The target is SIRV coat protein, with this sequence: MQTNVPKFTAVAEQVSAVLSQYGITGPNRAIYQGFGLKVARALNRLGGGPALVNMINGLKAYYISAFNANPTVLDAVTDIITGSPTGYVSGGSGHHHHHH

The starting design is a 73-residue minibinder: MKKKYNESELLEALAEAFDELDSKKKITISDIRKAYRKISERYKNSPEALNVIKIQFQLEYKLSDSEIDSFLV

In silico complex, binder last:
């Protein structure tokens, strides 16, 4: 099985679908797209593990504080990105369960 | 004129632009302005795409509205 990191285009399509499912439009859509972009870029750099979990948790806290982002939507965007068919998410020592 | 854009394509282009800037030893405001102008020109016929580009650059480099608006003067 190839271990290729998913191309960002596929991740971006999944993020767009989640945002549409939650009815996120207008300027608020760009906020969540930016969050997804940062998560996907972090995934590509870090691959997984506790470092990725810690960065994502920090990003979620930042977006909630700075933009009053809806945590449920942030979690859904995170889950779709990190739960991609390539299986790049690992539980690590962080002990969080994000999907399955 | 109302011209839609491909969200996936734009987000990929933004990721590429930010990665190119991140590869520099020192990112200057001139580097950011040049990258912003380049991607904005690519999407100049889509107000929706231009707004996304503006927001993403503001988020990435902590730019105020007045700072980023000055990039396209």
């Amino acid at each position: 099985m190839q271990t290729n990191v998913p191309k960002f285009t596929a991740v971006a399509e999944q993020v767009s679908a989640v945002l549409s499912q939650y009815g996120i439009t207008g300027p608020n859509r760009a906020i969540y797209q930016g969050f997804g972009l940062k998560v996907a870029r972090a995934l590509n750099r870090l691959g997984g593990g506790p470092a990725l979990v810690n960065m994502i948790n920090g990003l979620k806290a930042y977006y909630i504080s700075a933009f009053n982002a809806n945590p449920t939507v942030l979690d859904a965007v995170t889950d779709i990105i990190t739960g991609s068919p390539t299986g790049y998410v690992s539980g690590g020592s962080g002990h969080h369960h994000h999907h399955h | 004129m109302k011209k839609k854009y491909n969200e996936s394509e734009l987000l990929e282009a933004l990721a590429e632009a930010f990665d190119e800037l991140d590869s520099k030893k020192k990112i200057t405001i001139s580097d950011i302005r040049k990258a912003y102008r380049k991607i904005s020109e690519r999407y100049k016929n889509s107000p929706e795409a231009l707004n996304v580009i503006k927001i993403q650059f503001q988020l990435e480099y902590k730019l105020s509205d007045s700072e980023i608006d000055s990039f396209l003067v």

Every structure and binding outcome here is a computational prediction, and none comes from an assay.

## Variant 1

The first mutations are Asp22Glu/Gln56Glu/Glu60Leu. The binder's Asp22 forms a salt bridge with target Arg41, Glu60 pairs with target Lys38 and Arg41, and Gln56 hydrogen-bonds to the backbone of target Ala30.

Here's what the trio does: it lowers predicted affinity. No reliable bound structure emerges. Leucine cannot replace Glu60's salt bridges, which may contribute.

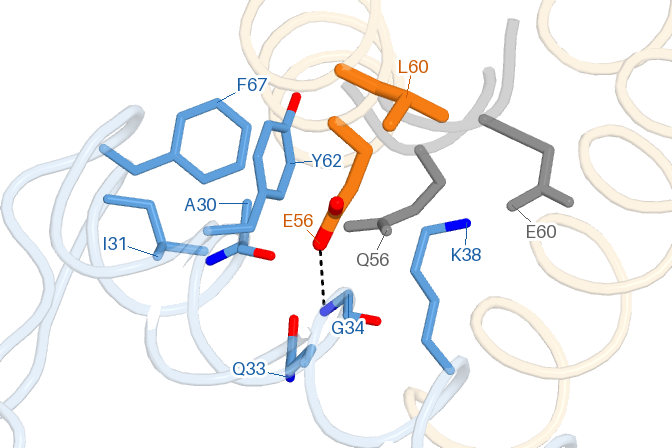
Gln56Glu/Glu60Leu near target Ala30 and Lys38, with old side chains gray, new ones orange and target residues blue. The close-ups each come from a single predicted structure, whose polar contacts are dashed; only those that persist from model to model count as bonds in the text.

## Variant 2

Next comes Phe18Tyr/Gln56Leu/Leu59Ile. Phe18, in the binder's first helix, rests against target Leu37 and Arg41. In the third helix, Gln56 bonds to target Ala30 and Leu59 touches target Phe67.

Predicted affinity goes up, and this becomes the parent sequence. Tyr18 and Ile59 keep the same partners, while Leu56 settles against target Gly34. The binder's Val52 and Ile55 gain contacts with target Ala30 and Pro27, respectively. A snugger nonpolar fit along the third helix is a plausible explanation.

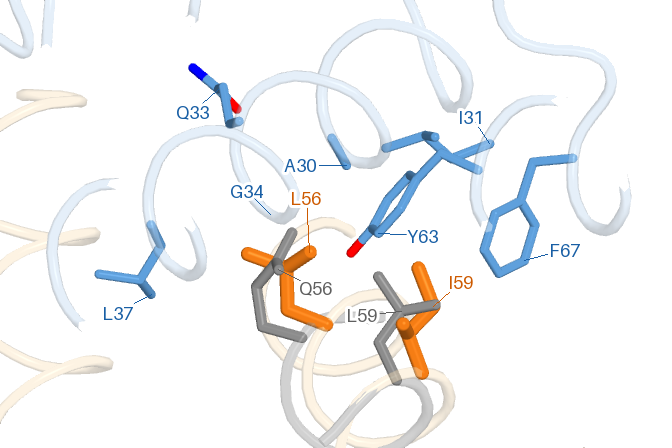
Gln56Leu/Leu59Ile beside target Ala30, Gly34 and Phe67.

## Variant 3

In Ser8Ile/Asn51Leu, the outgoing serine only grazes target Thr9, Ala12 and Glu13, and the asparagine has no lasting target contact.

Against the parent sequence, the predicted outcome is a loss. Ile8 meets target Ala12 and Glu13, and Leu51 reaches target Pro27, so the added contacts don't explain the drop.

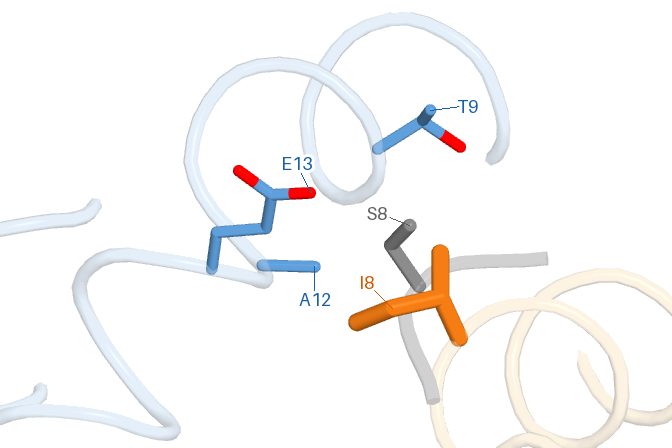
Ser8Ile with target Thr9, Ala12 and Glu13.

## Variant 4

Ala15Gly/Asp19Glu/Val73Ala changes an alanine that brushes target Leu37, an aspartate paired with target Arg41, and a terminal valine with no steady partner.

Modelled affinity falls. The longer Glu19 trades Arg41 for a salt bridge to target Arg45 and a hydrogen bond to target Asn4, while the other two positions change little in their contacts. The cause of the decline is unclear.

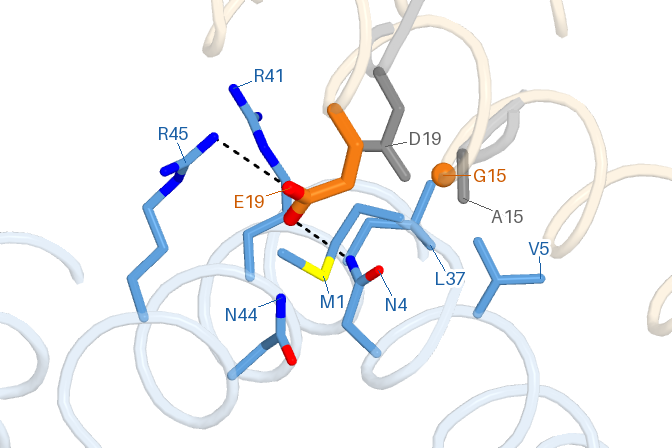
Ala15Gly/Asp19Glu near target Asn4, Leu37, Arg41 and Arg45.

## Variant 5

This variant carries Glu12Leu/Tyr18Gly/Ile59Phe. In the parent, Glu12 skims target Thr9, Tyr18 lies against target Leu37 and Arg41, and Ile59 meets target Phe67.

The computed call is strongly unfavorable, with no convincing binding pose. Replacing a ring with glycine removes packing surface and can loosen a helix, so Tyr18Gly is a suspect, though it isn't tested alone.

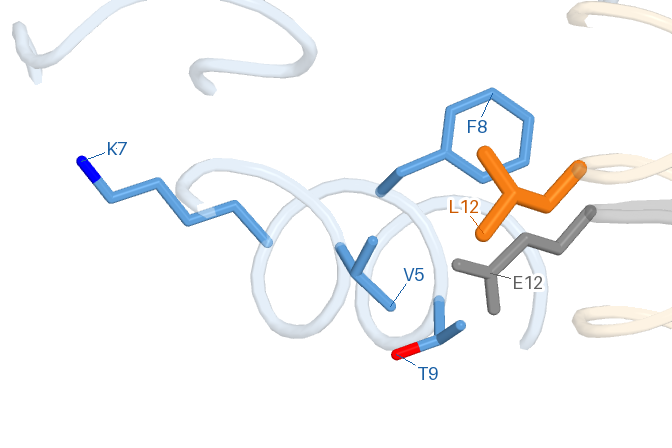
Glu12Leu beside target Phe8 and Thr9.

## Variant 6

Leu11Ala shortens a first-helix side chain that nestles against target Phe8 and Gln33.

The predicted binding outlook is sharply negative, and the binder has no dependable placement. This time a single mutation is responsible. Alanine suits helices well, so the likely problem is the hydrophobic bulk lost from the interface.

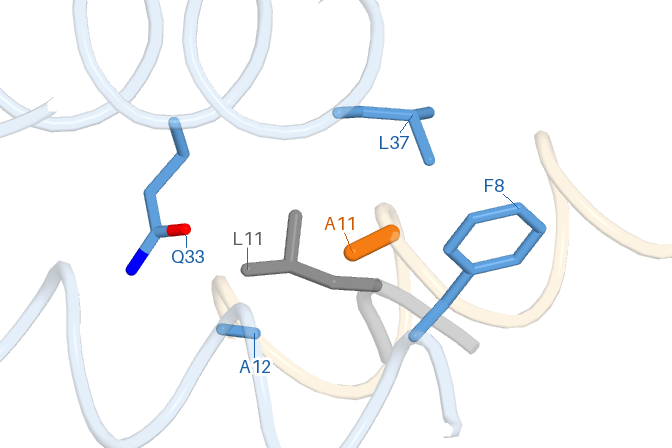
Leu11Ala among target Phe8, Ala12, Gln33 and Leu37.

## Variant 7

Glu12Val/Ala15Gly replaces two binder residues at the fringe of target Thr9 and Leu37, respectively.

The pair raises predicted affinity, giving a new parent sequence. Val12 packs against target Val5 and Phe8, Gly15 stays lightly engaged, and binder Ser8 gains a hydrogen bond to the backbone of target Glu13. Valine probably suits this greasy patch better than a charged side chain, though the two mutations share the credit.

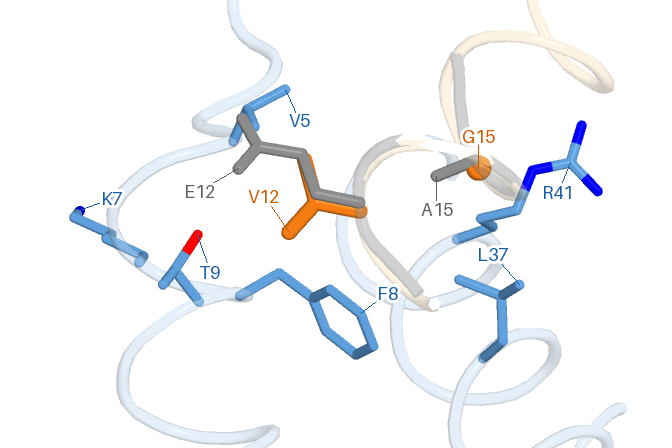
Glu12Val/Ala15Gly with target Val5, Phe8 and Leu37.

## Variant 8

Next is Glu7Asp/Leu14Val/Glu16Trp. The binder's Glu7 hydrogen-bonds to target Ser16 and Gln33 and pairs with target Arg29. Leu14 and Glu16 only brush target Leu37 and Val5, respectively.

Predicted affinity goes down steeply. The shorter Asp7 keeps Ser16 and Arg29 but misses Gln33, and Val14 and Trp16 remain peripheral. Binder Ile59 gains target Tyr63, but contacts from Ser8, Val12 and Leu56 disappear, suggesting that the binder sits less well overall.

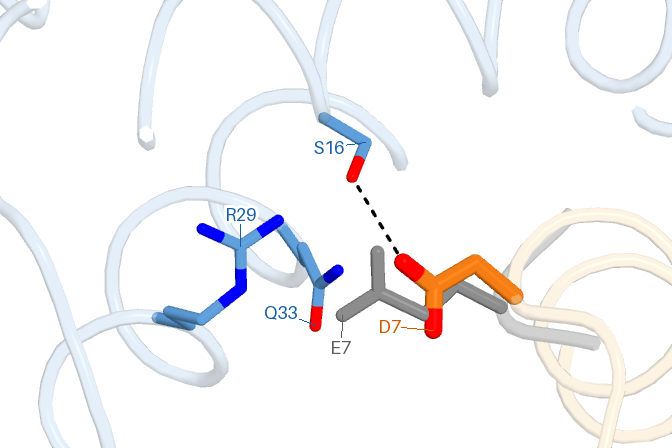
Glu7Asp with target Ser16, Arg29 and Gln33.

## Variant 9

Asp19Ala/Val52Trp alters the binder's salt bridge from Asp19 to target Arg41 and the valine resting on target Ala30.

Relative to the parent, the modelled result is a heavy loss, without a trustworthy complex. Tryptophan may be too large for valine's space, and alanine gives up the charge pairing. Either could matter.

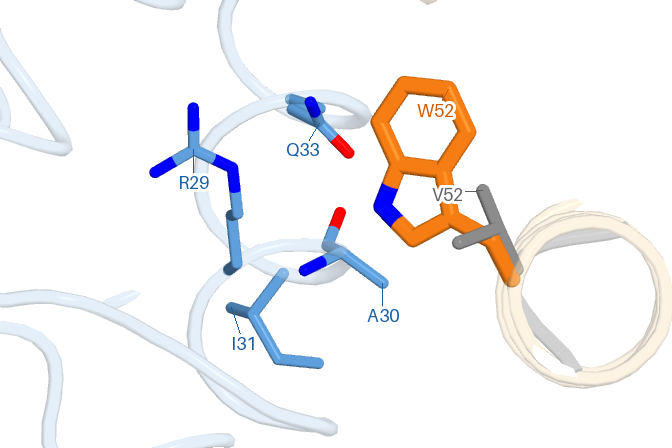
Val52Trp, laid onto the parent's pose, near target Arg29, Ala30 and Ile31.

## Variant 10

In Glu7Val/Leu56Phe, the original glutamate engages target Ser16, Arg29 and Gln33, and the leucine covers target Ala30 and Gly34.

Expected affinity falls a long way, and no clear pose is found. Valine can make none of Glu7's polar bonds, while a rigid ring may fit poorly so close to the target's helix backbone.

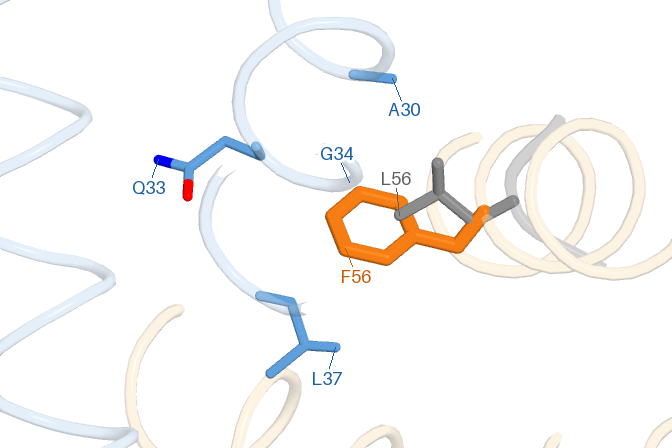
Leu56Phe facing target Ala30 and Gly34.

## Variant 11

Ser8Ala/Tyr18Phe/Leu56Gln changes the serine bonded to target Glu13 and returns two positions to their starting residues. Tyr18 currently touches target Leu37 and Arg41, and Leu56 touches target Ala30 and Gly34.

The prediction is strongly unfavorable. Ala8 packs against target Thr9 and Ala12, Phe18 keeps the ring's contacts, and Gln56 regains its backbone bond to target Ala30. Together with variant 2, this hints that leucine's packing is worth more than that bond.

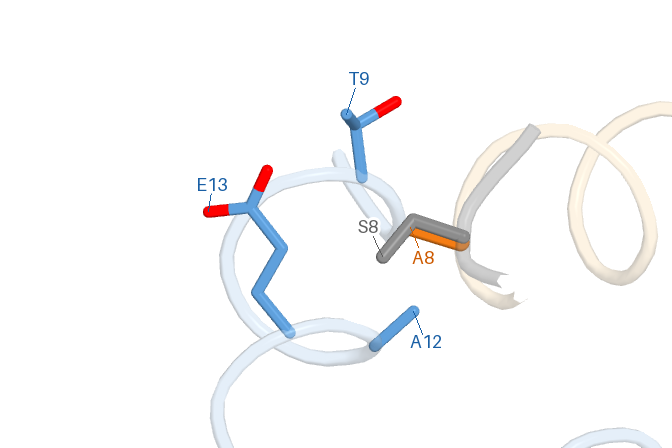
Ser8Ala beside target Thr9, Ala12 and Glu13.

## Variant 12

Tyr18Trp/Leu56Phe/Glu60Lys enlarges the side chains lying on target Leu37 and Arg41 (Tyr18) and on target Ala30 and Gly34 (Leu56). It also reverses the charge facing target Lys38 and Arg41.

The computed outlook is very poor, with no credible bound arrangement. Lys60 would be expected to repel both basic residues, and the bigger rings may add crowding.

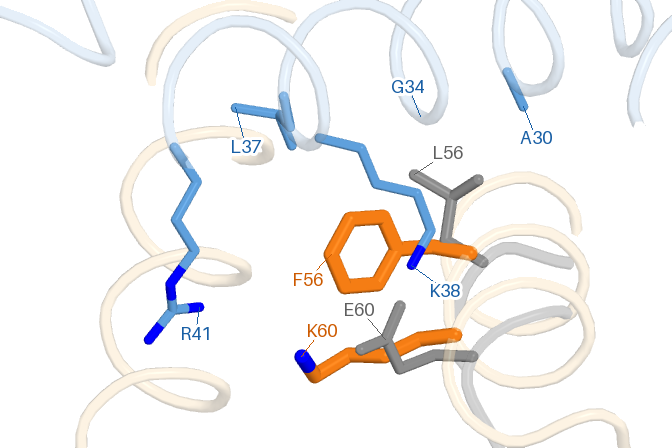
Leu56Phe/Glu60Lys near target Gly34, Lys38 and Arg41.

## Variant 13

Ser8Ile now appears alone, replacing the binder serine that hydrogen-bonds to the backbone of target Glu13.

It raises predicted affinity substantially and is carried into the parent sequence. Ile8 packs against target Ala12 and Glu13, and binder Asp19 now touches target Phe8, though Glu7 loses its bond to target Ser16. The added nonpolar surface apparently outweighs the lost hydrogen bonds. Variant 3 may have fared differently because it included Asn51Leu, or because it lacked Val12 and Gly15.

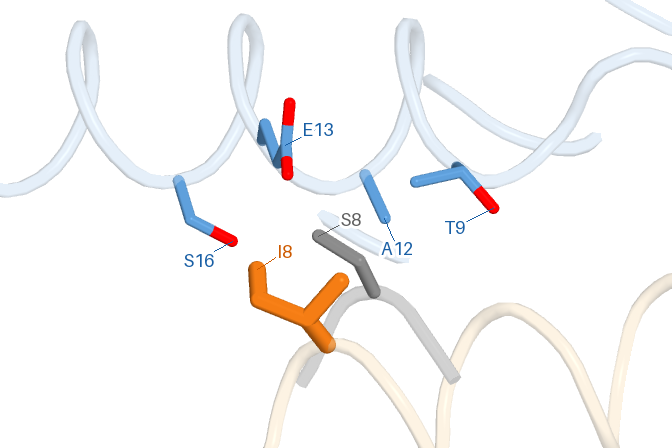
Ser8Ile with target Thr9, Ala12, Glu13 and Ser16.

## Variant 14

Asp22Ala/Glu60Phe replaces two binder acids. Both pair with target Arg41, and Glu60 also pairs with target Lys38.

Predicted affinity drops sharply. Ala22 hardly reaches Arg41, while Phe60 spreads over target Gly34, Leu37 and Lys38, and binder Leu56 loses touch with Gly34. The new packing seems a poor substitute for salt bridges on this positively charged patch.

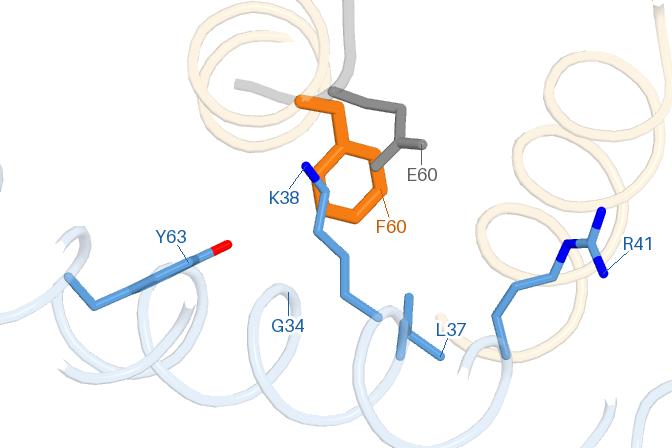
Glu60Phe against target Gly34, Leu37, Lys38 and Arg41.

## Variant 15

Asp19Glu/Ile27Lys/Arg42Glu lengthens the aspartate touching target Phe8. The binder's Ile27, in a loop, and Arg42, in the second helix, make no sustained target contact.

The modelled outcome is a large loss. Glu19 keeps Phe8 and adds a salt bridge to target Arg41, and binder Leu11 shifts from target Ala12 to Leu37. These contacts don't account for the result. Lys27 and Glu42 stay off the interface but might disturb the binder's own fold.

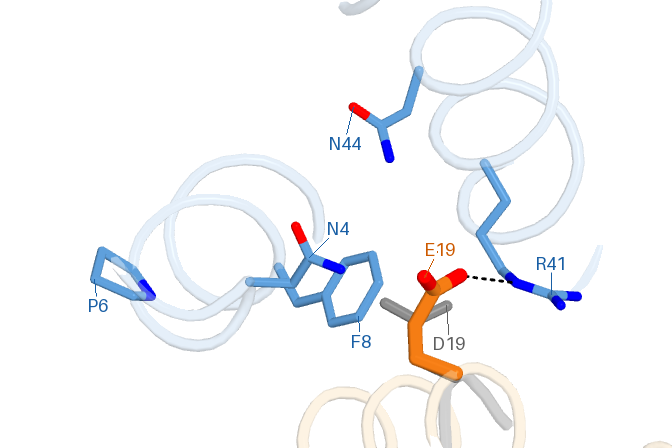
Asp19Glu near target Phe8 and Arg41.

## Variant 16

Asp19Glu/Glu41Asn pairs the same change beside target Phe8 with one at the binder's Glu41, a second-helix residue with no steady target partner.

Predicted affinity stays about level, and the parent is retained. Glu19 still touches Phe8, and Asn41 remains unengaged. Glutamate appears tolerated at 19, which points to Ile27Lys or Arg42Glu as the likelier trouble in variant 15.

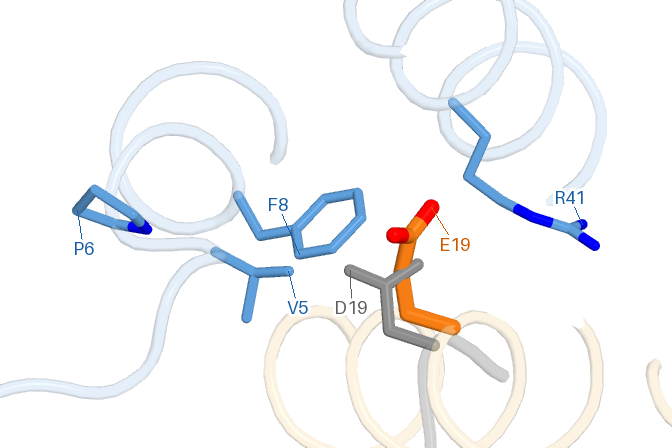
Asp19Glu beside target Pro6, Phe8 and Arg41.

## What the target wants

The best design is variant 13, which carries Ser8Ile/Glu12Val/Ala15Gly/Phe18Tyr/Gln56Leu/Leu59Ile and is predicted to bind far better than the start.

Its sequence is: MKKKYNEIELLVALGEAYDELDSKKKITISDIRKAYRKISERYKNSPEALNVIKILFQIEYKLSDSEIDSFLV

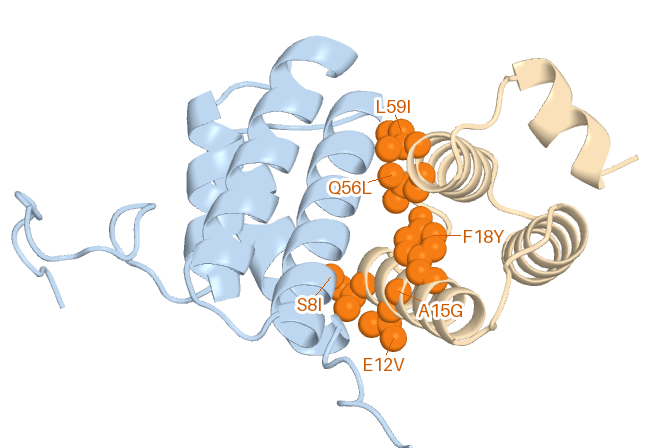
The final complex, with the target pale blue, the binder pale orange and side chains that differ from the start as orange spheres.

The predictions favor aliphatic side chains on the binder's first helix: Ile8 against target Ala12 and Glu13, Leu11 against target Ala12 and Gln33, and Val12 against target Phe8 and Thr9. Only positions 8 and 11 are tested singly, and both prefer the larger hydrophobic residue. On the third helix, medium-sized Val52, Ile55, Leu56 and Ile59 cover target Ala30, Pro27, Gly34 and Phe67, respectively.

The target's basic residues appear to call for acids: Glu7 for Arg29, Asp22 for Arg41, and Glu60 for both Lys38 and Arg41. The binder's Tyr18 also lays its ring against Arg41, while position 19 seems to accept either acid.

The predictions argue against shrinking Leu11. More tentatively, since these changes come in combinations, they disfavor removing the acids or the ring at 18, and placing bulky aromatics at 52, 56 or 59.